Target, a CZB domain-containing protein from Methylophaga: MQKIILMASTASFLNTVKLDHAVWKNQIYAAIDTENYQFSVNDHTQCRLGEWYYRGAGASEYVALNNFKAIEKPHEQVHVSGKAAIQAAANGDKAETLNMLSAMEHASIQVVSAIDDLLDEYFNQLHRYSK

Starting antibody Fv, heavy and light variable domains: VH: EVQLQESGPSLVKPSQTLSLTCSVTGDSVDDDIWSWIRKFPGNKLEYMGYIFFSGRTYYHPSLKSRISITRDTSKNQYYLQLNSVTTEDTATYYCASLAYNVWGAGTTVTVSS VL: DIVLTQSPATLSVTPGDSVSLSCRASQSVSNYLHWYQQKSHESPRLLIKYISESLSGIPSRFSGSGSGTDFTLSINSVETEDFGMYFCQQGLSAPQTFGGGTKLEIK

Predicted structure:
Amino acid sequence: MQKIILMASTASFLNTVKLDHAVWKNQIYAAIDTENYQFSVNDHTQCRLGEWYYRGAGASEYVALNNFKAIEKPHEQVHVSGKAAIQAAANGDKAETLNMLSAMEHASIQVVSAIDDLLDEYFNQLHRYSK
Amino acid sequence: EVQLQESGPSLVKPSQTLSLTCSVTGDSVDDDIWSWIRKFPGNKLEYMGYIFFSGRTYYHPSLKSRISITRDTSKNQYYLQLNSVTTEDTATYYCASLAYNVWGAGTTVTVSS
Amino acid sequence: DIVLTQSPATLSVTPGDSVSLSCRASQSVSNYLHWYQQKSHESPRLLIKYISESLSGIPSRFSGSGSGTDFTLSINSVETEDFGMYFCQQGLSAPQTFGGGTKLEIK
């Protein structure tokens, strides 16, 4: 069934995106650690998750699922908080740097959870779609 | 259950701004991805753009310099603004829900002096 | 932009005829190919999603097939209410695009 193949392909892609976010976060930490405050960070629409979400098949396939909506705000918050952490470090504000890194990590957990919940929701919908 | 209705002027002069309203019932305007689509004379259909759950928008590249899609959650409406119109913008304009694939009835807008 | 080319542009038939409408994509759209019907003075209505999945309430005489870049909408035994415009649409990537349409008209 083509739907099962699409689900498996989407699950593989979204698990790869989790790795992308781990790499992205490590770049934030490395920029702060090496005092590279000119490091250019992408916003949430420019990464592979963002491309899938706004310009790819994500919206057309998953827009009706509750957990698709749940990805958007925490995903934006990861990128906004990471950028803000670099800026705070550039300003010498250690307390704000830690606060923004904490917000980034919290949002990152929410993104991973929303992705996992989306995949579970889609699988459950396929089980019950013929009702 | 979700219903959409377009409203706005039927005639707009060249170089003016076309403004349309989509009124939504049966769902909240911040719980879907909402689009504007237009159908030209000659039956060509074009997605003009979308507004996402957060209010972030995507616009067709050919329209990006003159289109704006916004919403008002208190009125449960979303809007199209198209600046600097020409006669080539004459079309029937539809609003639509992406999640439910429900379209409004459409409103015909003529751009003419 | 992914271009969808529909043929023929016009198809004149007698009720009871069976017809096929073609849609060809400029690049693969995977299974994100959908078919819309628009009757005179109505808004477009989704008939078939994901190549071959009929929506609830769509008569069984409508069916979709194809893969990758070549897609077909088939109507077995056309009825008088079927006359109107038919559009294919791709949902793989923005901007989402429509084919130019096929007009199904009475001969």

The site is a largely helical surface with short connecting loops. Antibody residues are labelled heavy or light and numbered sequentially along each chain; unlabelled residues are the target's. At the start, heavy F52 lies against Y53, Y54 and A59, heavy F53 against F68 and K69, and heavy I33, L98 and A99 gather around V63. Heavy D31 forms a salt bridge with K69. The light chain's CDR-L3 makes backbone hydrogen bonds with R55, A57 and S60, while light Y32 and Y50 meet E61. All structures and outcomes here are computed, with the effect of each substitution inferred from a modelled interface rather than measured.

The first mutant is heavy Y58F + light N31Y, and the modelled interaction gets stronger. In CDR-L1, light N31 only grazes the target's Q2 and L6, whereas tyrosine reaches across Q2, I5 and L6, offering a broad ring to an aliphatic helix face. Heavy position 58, in CDR-H2, loses its hydroxyl, keeps its contact with R55 and adds Y54. Both changes plausibly bury more nonpolar surface, though their contributions cannot be separated. This becomes the best design so far.

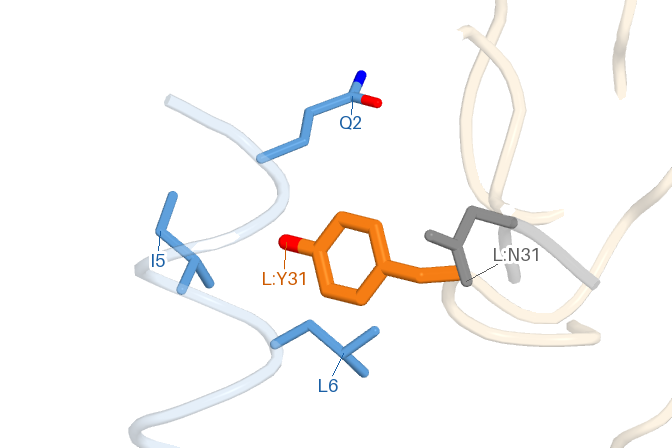
Light N31Y beside Q2, I5 and L6, with the old side chain gray, the new one orange and the target's residues blue. Throughout, dashed lines are the polar contacts of just the one model drawn; the text follows the consensus of the predictions, so the two can differ.

Heavy D31G + heavy F53L comes out behind in the prediction. Glycine in CDR-H1 removes the salt bridge to K69. In CDR-H2, heavy F53 now spans V63, F68 and K69, but leucine retains only K69. Either the lost charge pair or the lost ring could be responsible, and neither substitution is kept.

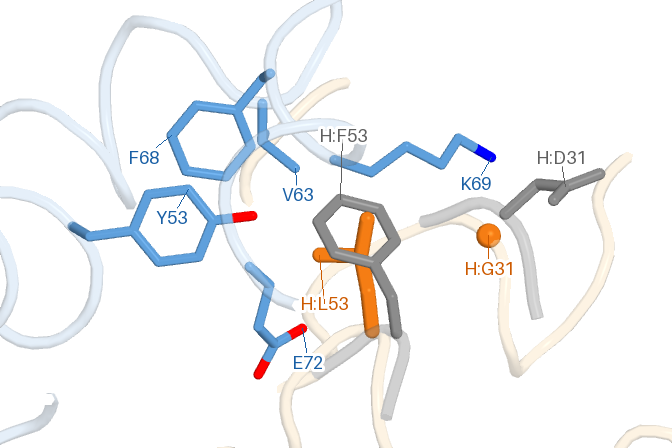
Heavy F53L and heavy D31G, with target residues Y53, V63, F68, K69 and E72.

Heavy F53L alone is strongly disfavored by the calculation. Leucine again gives up V63 and F68, and a new contact between heavy F52 and F68 does not compensate. Hydrophobicity is evidently insufficient here: the patch seems to need the reach and flat face of a ring. The contacts do not explain why this mutant fares worse than the one that also lacks the salt bridge. Heavy F53 stays.

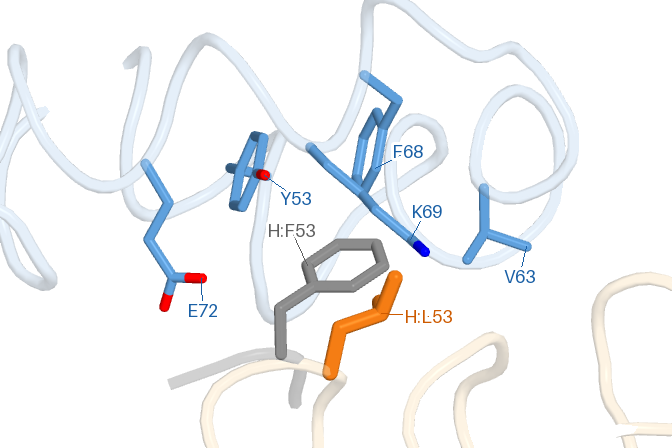
Heavy F53L, with target residues Y53, V63, F68, K69 and E72.

Heavy I33L + light Y31W leaves the prediction about level. Leucine in CDR-H1 touches A59 and V63 just as isoleucine does, and tryptophan covers the same Q2, I5 and L6 as tyrosine. Both positions appear to accept a similar side chain, with the larger ring finding no new partner. The pair is not adopted.

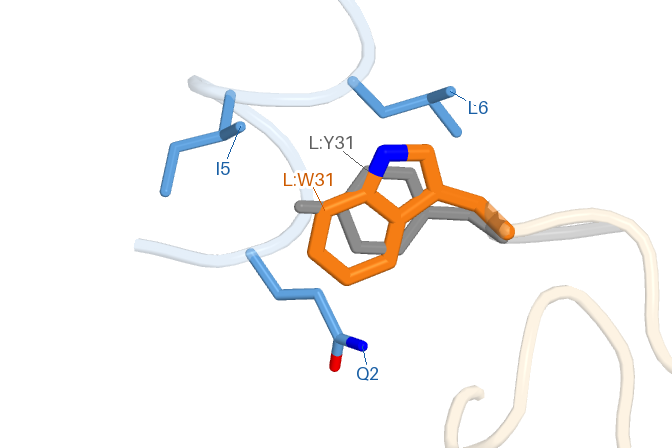
Light Y31W against the target's Q2, I5 and L6.

With heavy L98M + light Y50H, the antibody is expected to be a stronger binder. In CDR-H3, heavy L98 has only glancing contact with A59, S60 and V63; the longer, flexible methionine settles against A59 and S60. In CDR-L2, histidine preserves tyrosine's packing on L6 and E61 and its hydrogen bond to the E61 side chain. A bond to the E61 backbone goes, and one from the antibody's backbone to Q2 appears. A closer fit at either position could account for the gain, which comes despite light Y32 losing hold of Y62. Both substitutions are carried forward.

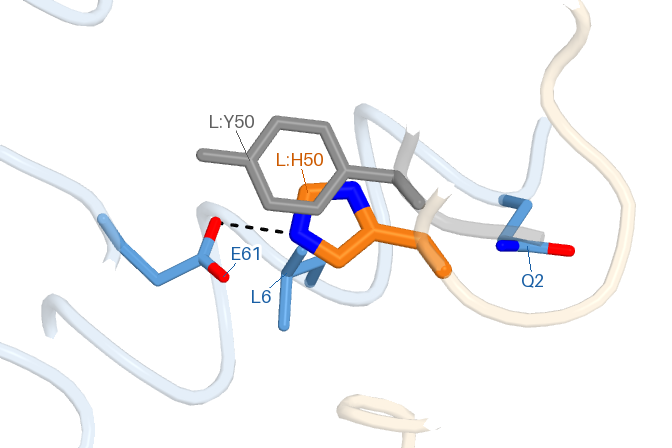
Light Y50H among the target's Q2, L6 and E61.

For light Y32N + light H50Y, the modelled interaction gets weaker. The ring of light Y32, in CDR-L1, rests on L6, A57 and E61, while the short asparagine merely brushes A57 and S60. The restored tyrosine at light 50 touches E61 but makes neither of histidine's hydrogen bonds, and light G91 loses its bond to S60. Since light Y50 bonded to E61 when light Y32 was present, that ring may help organize its neighbors, although this pair cannot establish it. The best design so far stands.

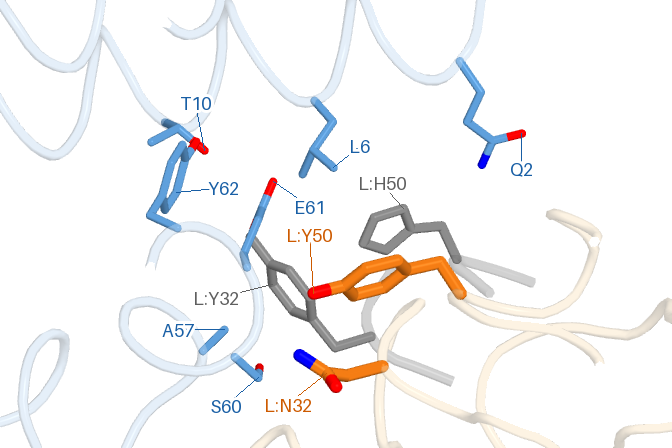
Light H50Y and light Y32N, with target residues Q2, L6, T10, A57, S60, E61 and Y62.

Light H50W + light L92T makes little difference to the calculation. Tryptophan still hydrogen bonds to E61 but loses the other contacts of histidine; new bonds from light Y32 to Y62 and light H34 to E61 may offset this. In CDR-L3, threonine keeps leucine's bond to A57, which runs from backbone to backbone and needs no particular side chain. Neither change is retained.

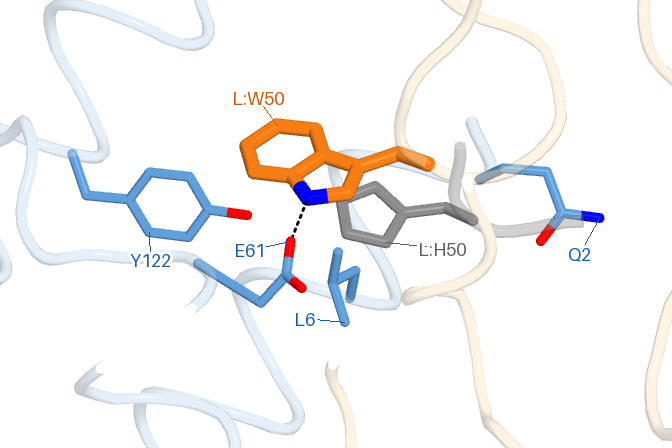
Light H50W, with target residues Q2, L6, E61 and Y122.

Heavy F52Y + light E53R is computed to be unfavorable. The added hydroxyl in CDR-H2 bonds to the backbone of Y53, but the ring trades its contact with A59 for one with E72. In CDR-L2, light E53 forms a salt bridge with K3, and arginine replaces that attraction with two neighboring positive charges. Repulsion is a likely cause, though the altered ring packing may also contribute. The mutant is set aside.

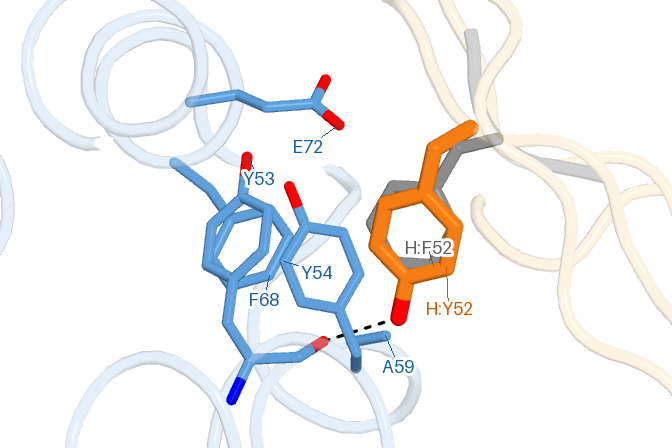
Heavy F52Y, with target residues Y53, Y54, A59, F68 and E72.

Heavy R56Q + light G91Y comes out roughly even in the prediction. Heavy R56, in CDR-H2, lies along T45 and Y54 and forms salt bridges with E72 and E76; glutamine loses those bridges and makes only faint contact. Tyrosine at light 91, in CDR-L3, gives up the backbone bond to S60 but covers A57, S60 and E61 and hydrogen bonds to E61. The effects may cancel, or both may be small. The design is left as it was.

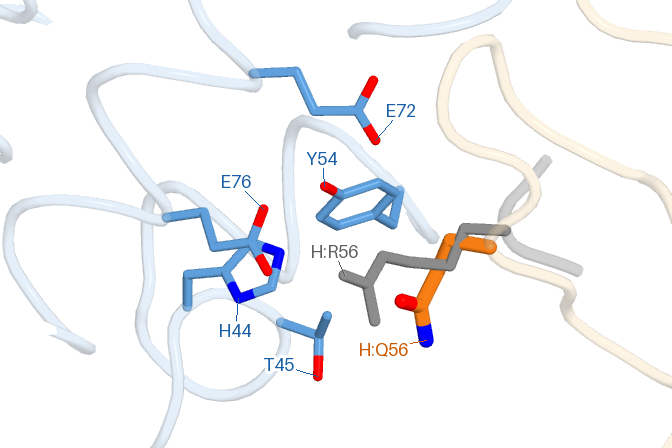
Heavy R56Q, with target residues H44, T45, Y54, E72 and E76.

Heavy R56L, made alone, is favored by the calculation. Leucine also abandons both salt bridges, along with T45, but unlike glutamine it stays packed against Y54. Elsewhere, hydrogen bonds form from the heavy S54 backbone to E72, from light Y32 to Y62 and from light H34 to E61. Salt bridges at a surface often barely repay the cost of shedding water, so a compact nonpolar group on Y54 may serve better and let the neighbors settle. This is now the best design so far.

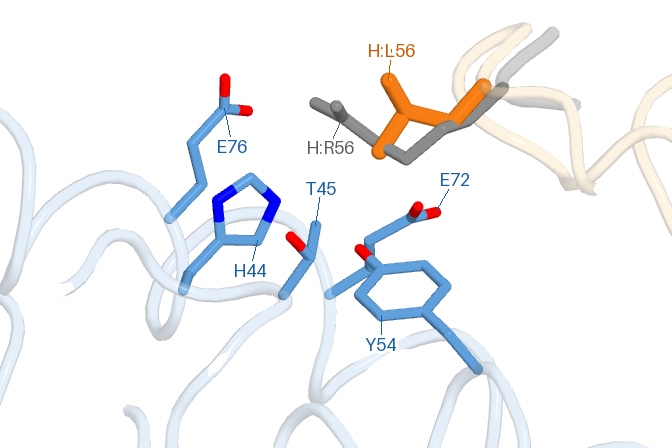
Heavy R56L, with target residues H44, T45, Y54, E72 and E76.

Heavy Y50I + heavy F53D is expected to be a weaker binder. Isoleucine in CDR-H2 cannot reproduce the hydrogen bond from heavy Y50 to the Y54 backbone and finds no stable partner. Aspartate at heavy 53 still touches K69, but it leaves V63 and F68 and brings a negative charge close to E72. The lost ring echoes heavy F53L, although the missing bond and the repulsion may share the blame. Both are dropped.

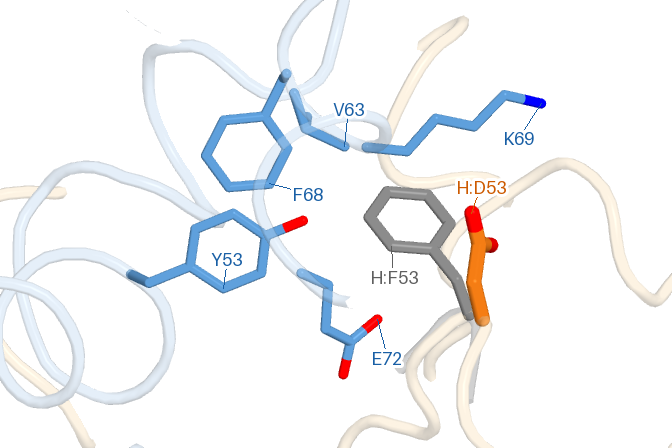
Heavy F53D, with target residues Y53, V63, F68, K69 and E72.

With heavy I33V + light G91V, the modelled interaction hardly changes. The shorter valine at heavy 33 holds V63 but no longer reaches A59. Valine at light 91 keeps the backbone bond to S60 and adds side-chain contact with it. Small gains and losses appear to balance, and the pair is not taken up.

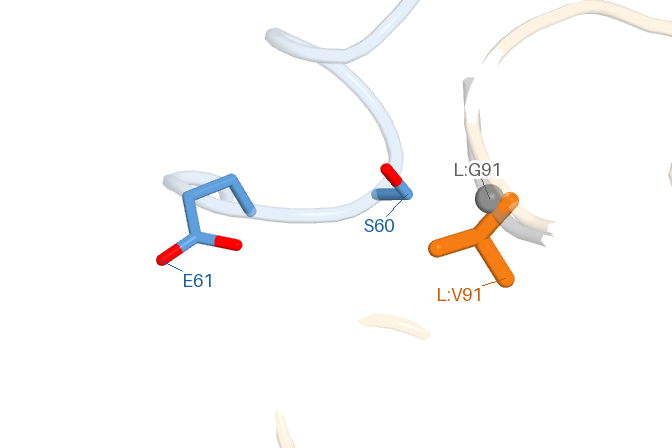
Light G91V beside the target's S60 and E61.

Light S52T + light L92A is likewise computed to be about neutral. Threonine in CDR-L2 keeps a hydroxyl and, with it, the hydrogen bond to Q2. Alanine at light 92 loses the backbone bond to A57 and only skims R55, G56 and A57, suggesting that this bond carries little weight. The best design so far is unchanged.

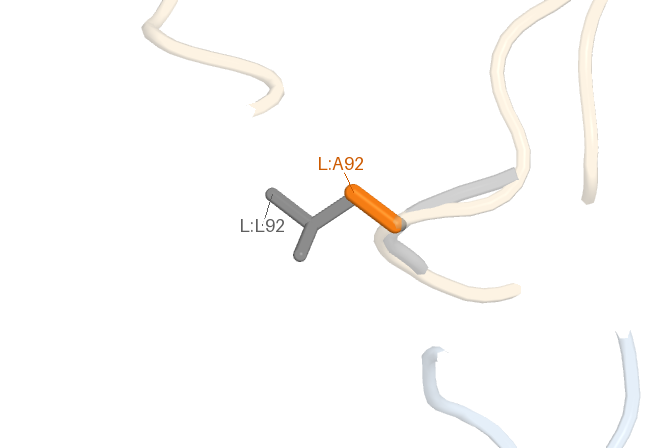
Light L92A, with no target residue near enough to be drawn.

Heavy F53Q + heavy F58M falls behind in the prediction. Glutamine at heavy 53, like leucine and aspartate, keeps only K69. Methionine at heavy 58 touches Y54 but loses R55, and the hydrogen bonds from heavy D30 to K69 and heavy Y50 to Y54 disappear. Removing two rings seems to loosen CDR-H2 and its surroundings, though the cost cannot be divided between them. Neither substitution is kept.

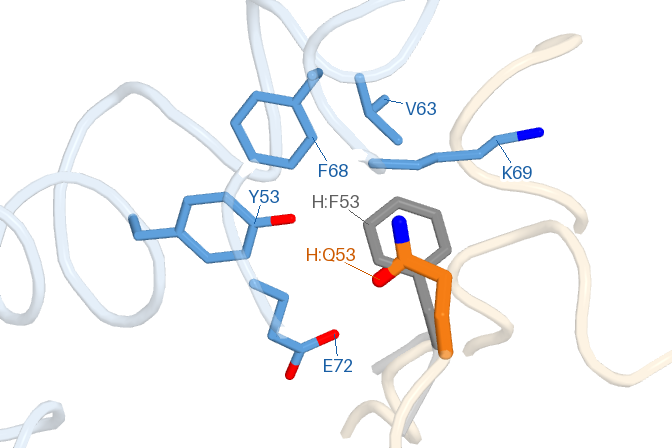
Heavy F53Q, with target residues Y53, V63, F68, K69 and E72.

The best design overall carries heavy R56L + Y58F + L98M and light N31Y + Y50H. It is predicted to be a far stronger binder than the starting antibody, and its interface is modelled with confidence.

Final sequence: VH: EVQLQESGPSLVKPSQTLSLTCSVTGDSVDDDIWSWIRKFPGNKLEYMGYIFFSGLTFYHPSLKSRISITRDTSKNQYYLQLNSVTTEDTATYYCASMAYNVWGAGTTVTVSS VL: DIVLTQSPATLSVTPGDSVSLSCRASQSVSYYLHWYQQKSHESPRLLIKHISESLSGIPSRFSGSGSGTDFTLSINSVETEDFGMYFCQQGLSAPQTFGGGTKLEIK

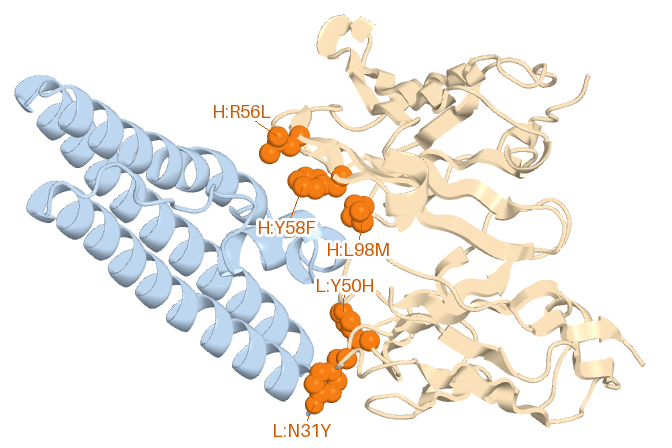
The final complex, with the target pale blue, the antibody pale orange and the side chains that differ from the start shown as orange spheres.

Against this target, the predictions favor well-placed nonpolar contact bordered by hydrogen bonds. The clearest preference is for phenylalanine at heavy 53, across V63, F68 and K69; every mutant replacing it falls behind. Leucine at heavy 56, on Y54, is favored over arginine despite the lost salt bridges. On evidence from paired substitutions, the predictions also favor phenylalanine at heavy 52 and 58 around Y53, Y54 and R55, methionine at heavy 98 on A59 and S60, and aromatic rings at light 31 and 32 along the helix bearing I5 and L6. The favored polar partners are a hydrogen-bond donor such as histidine at light 50 for E61, tyrosine at heavy 50 for the Y54 backbone, and glutamate at light 53 for K3. Heavy 33 and light 52, 91 and 92 appear tolerant of the changes tried. The changes to avoid are stripping the rings from heavy 53 or light 32, and placing positive charge beside K3 or negative charge beside E72.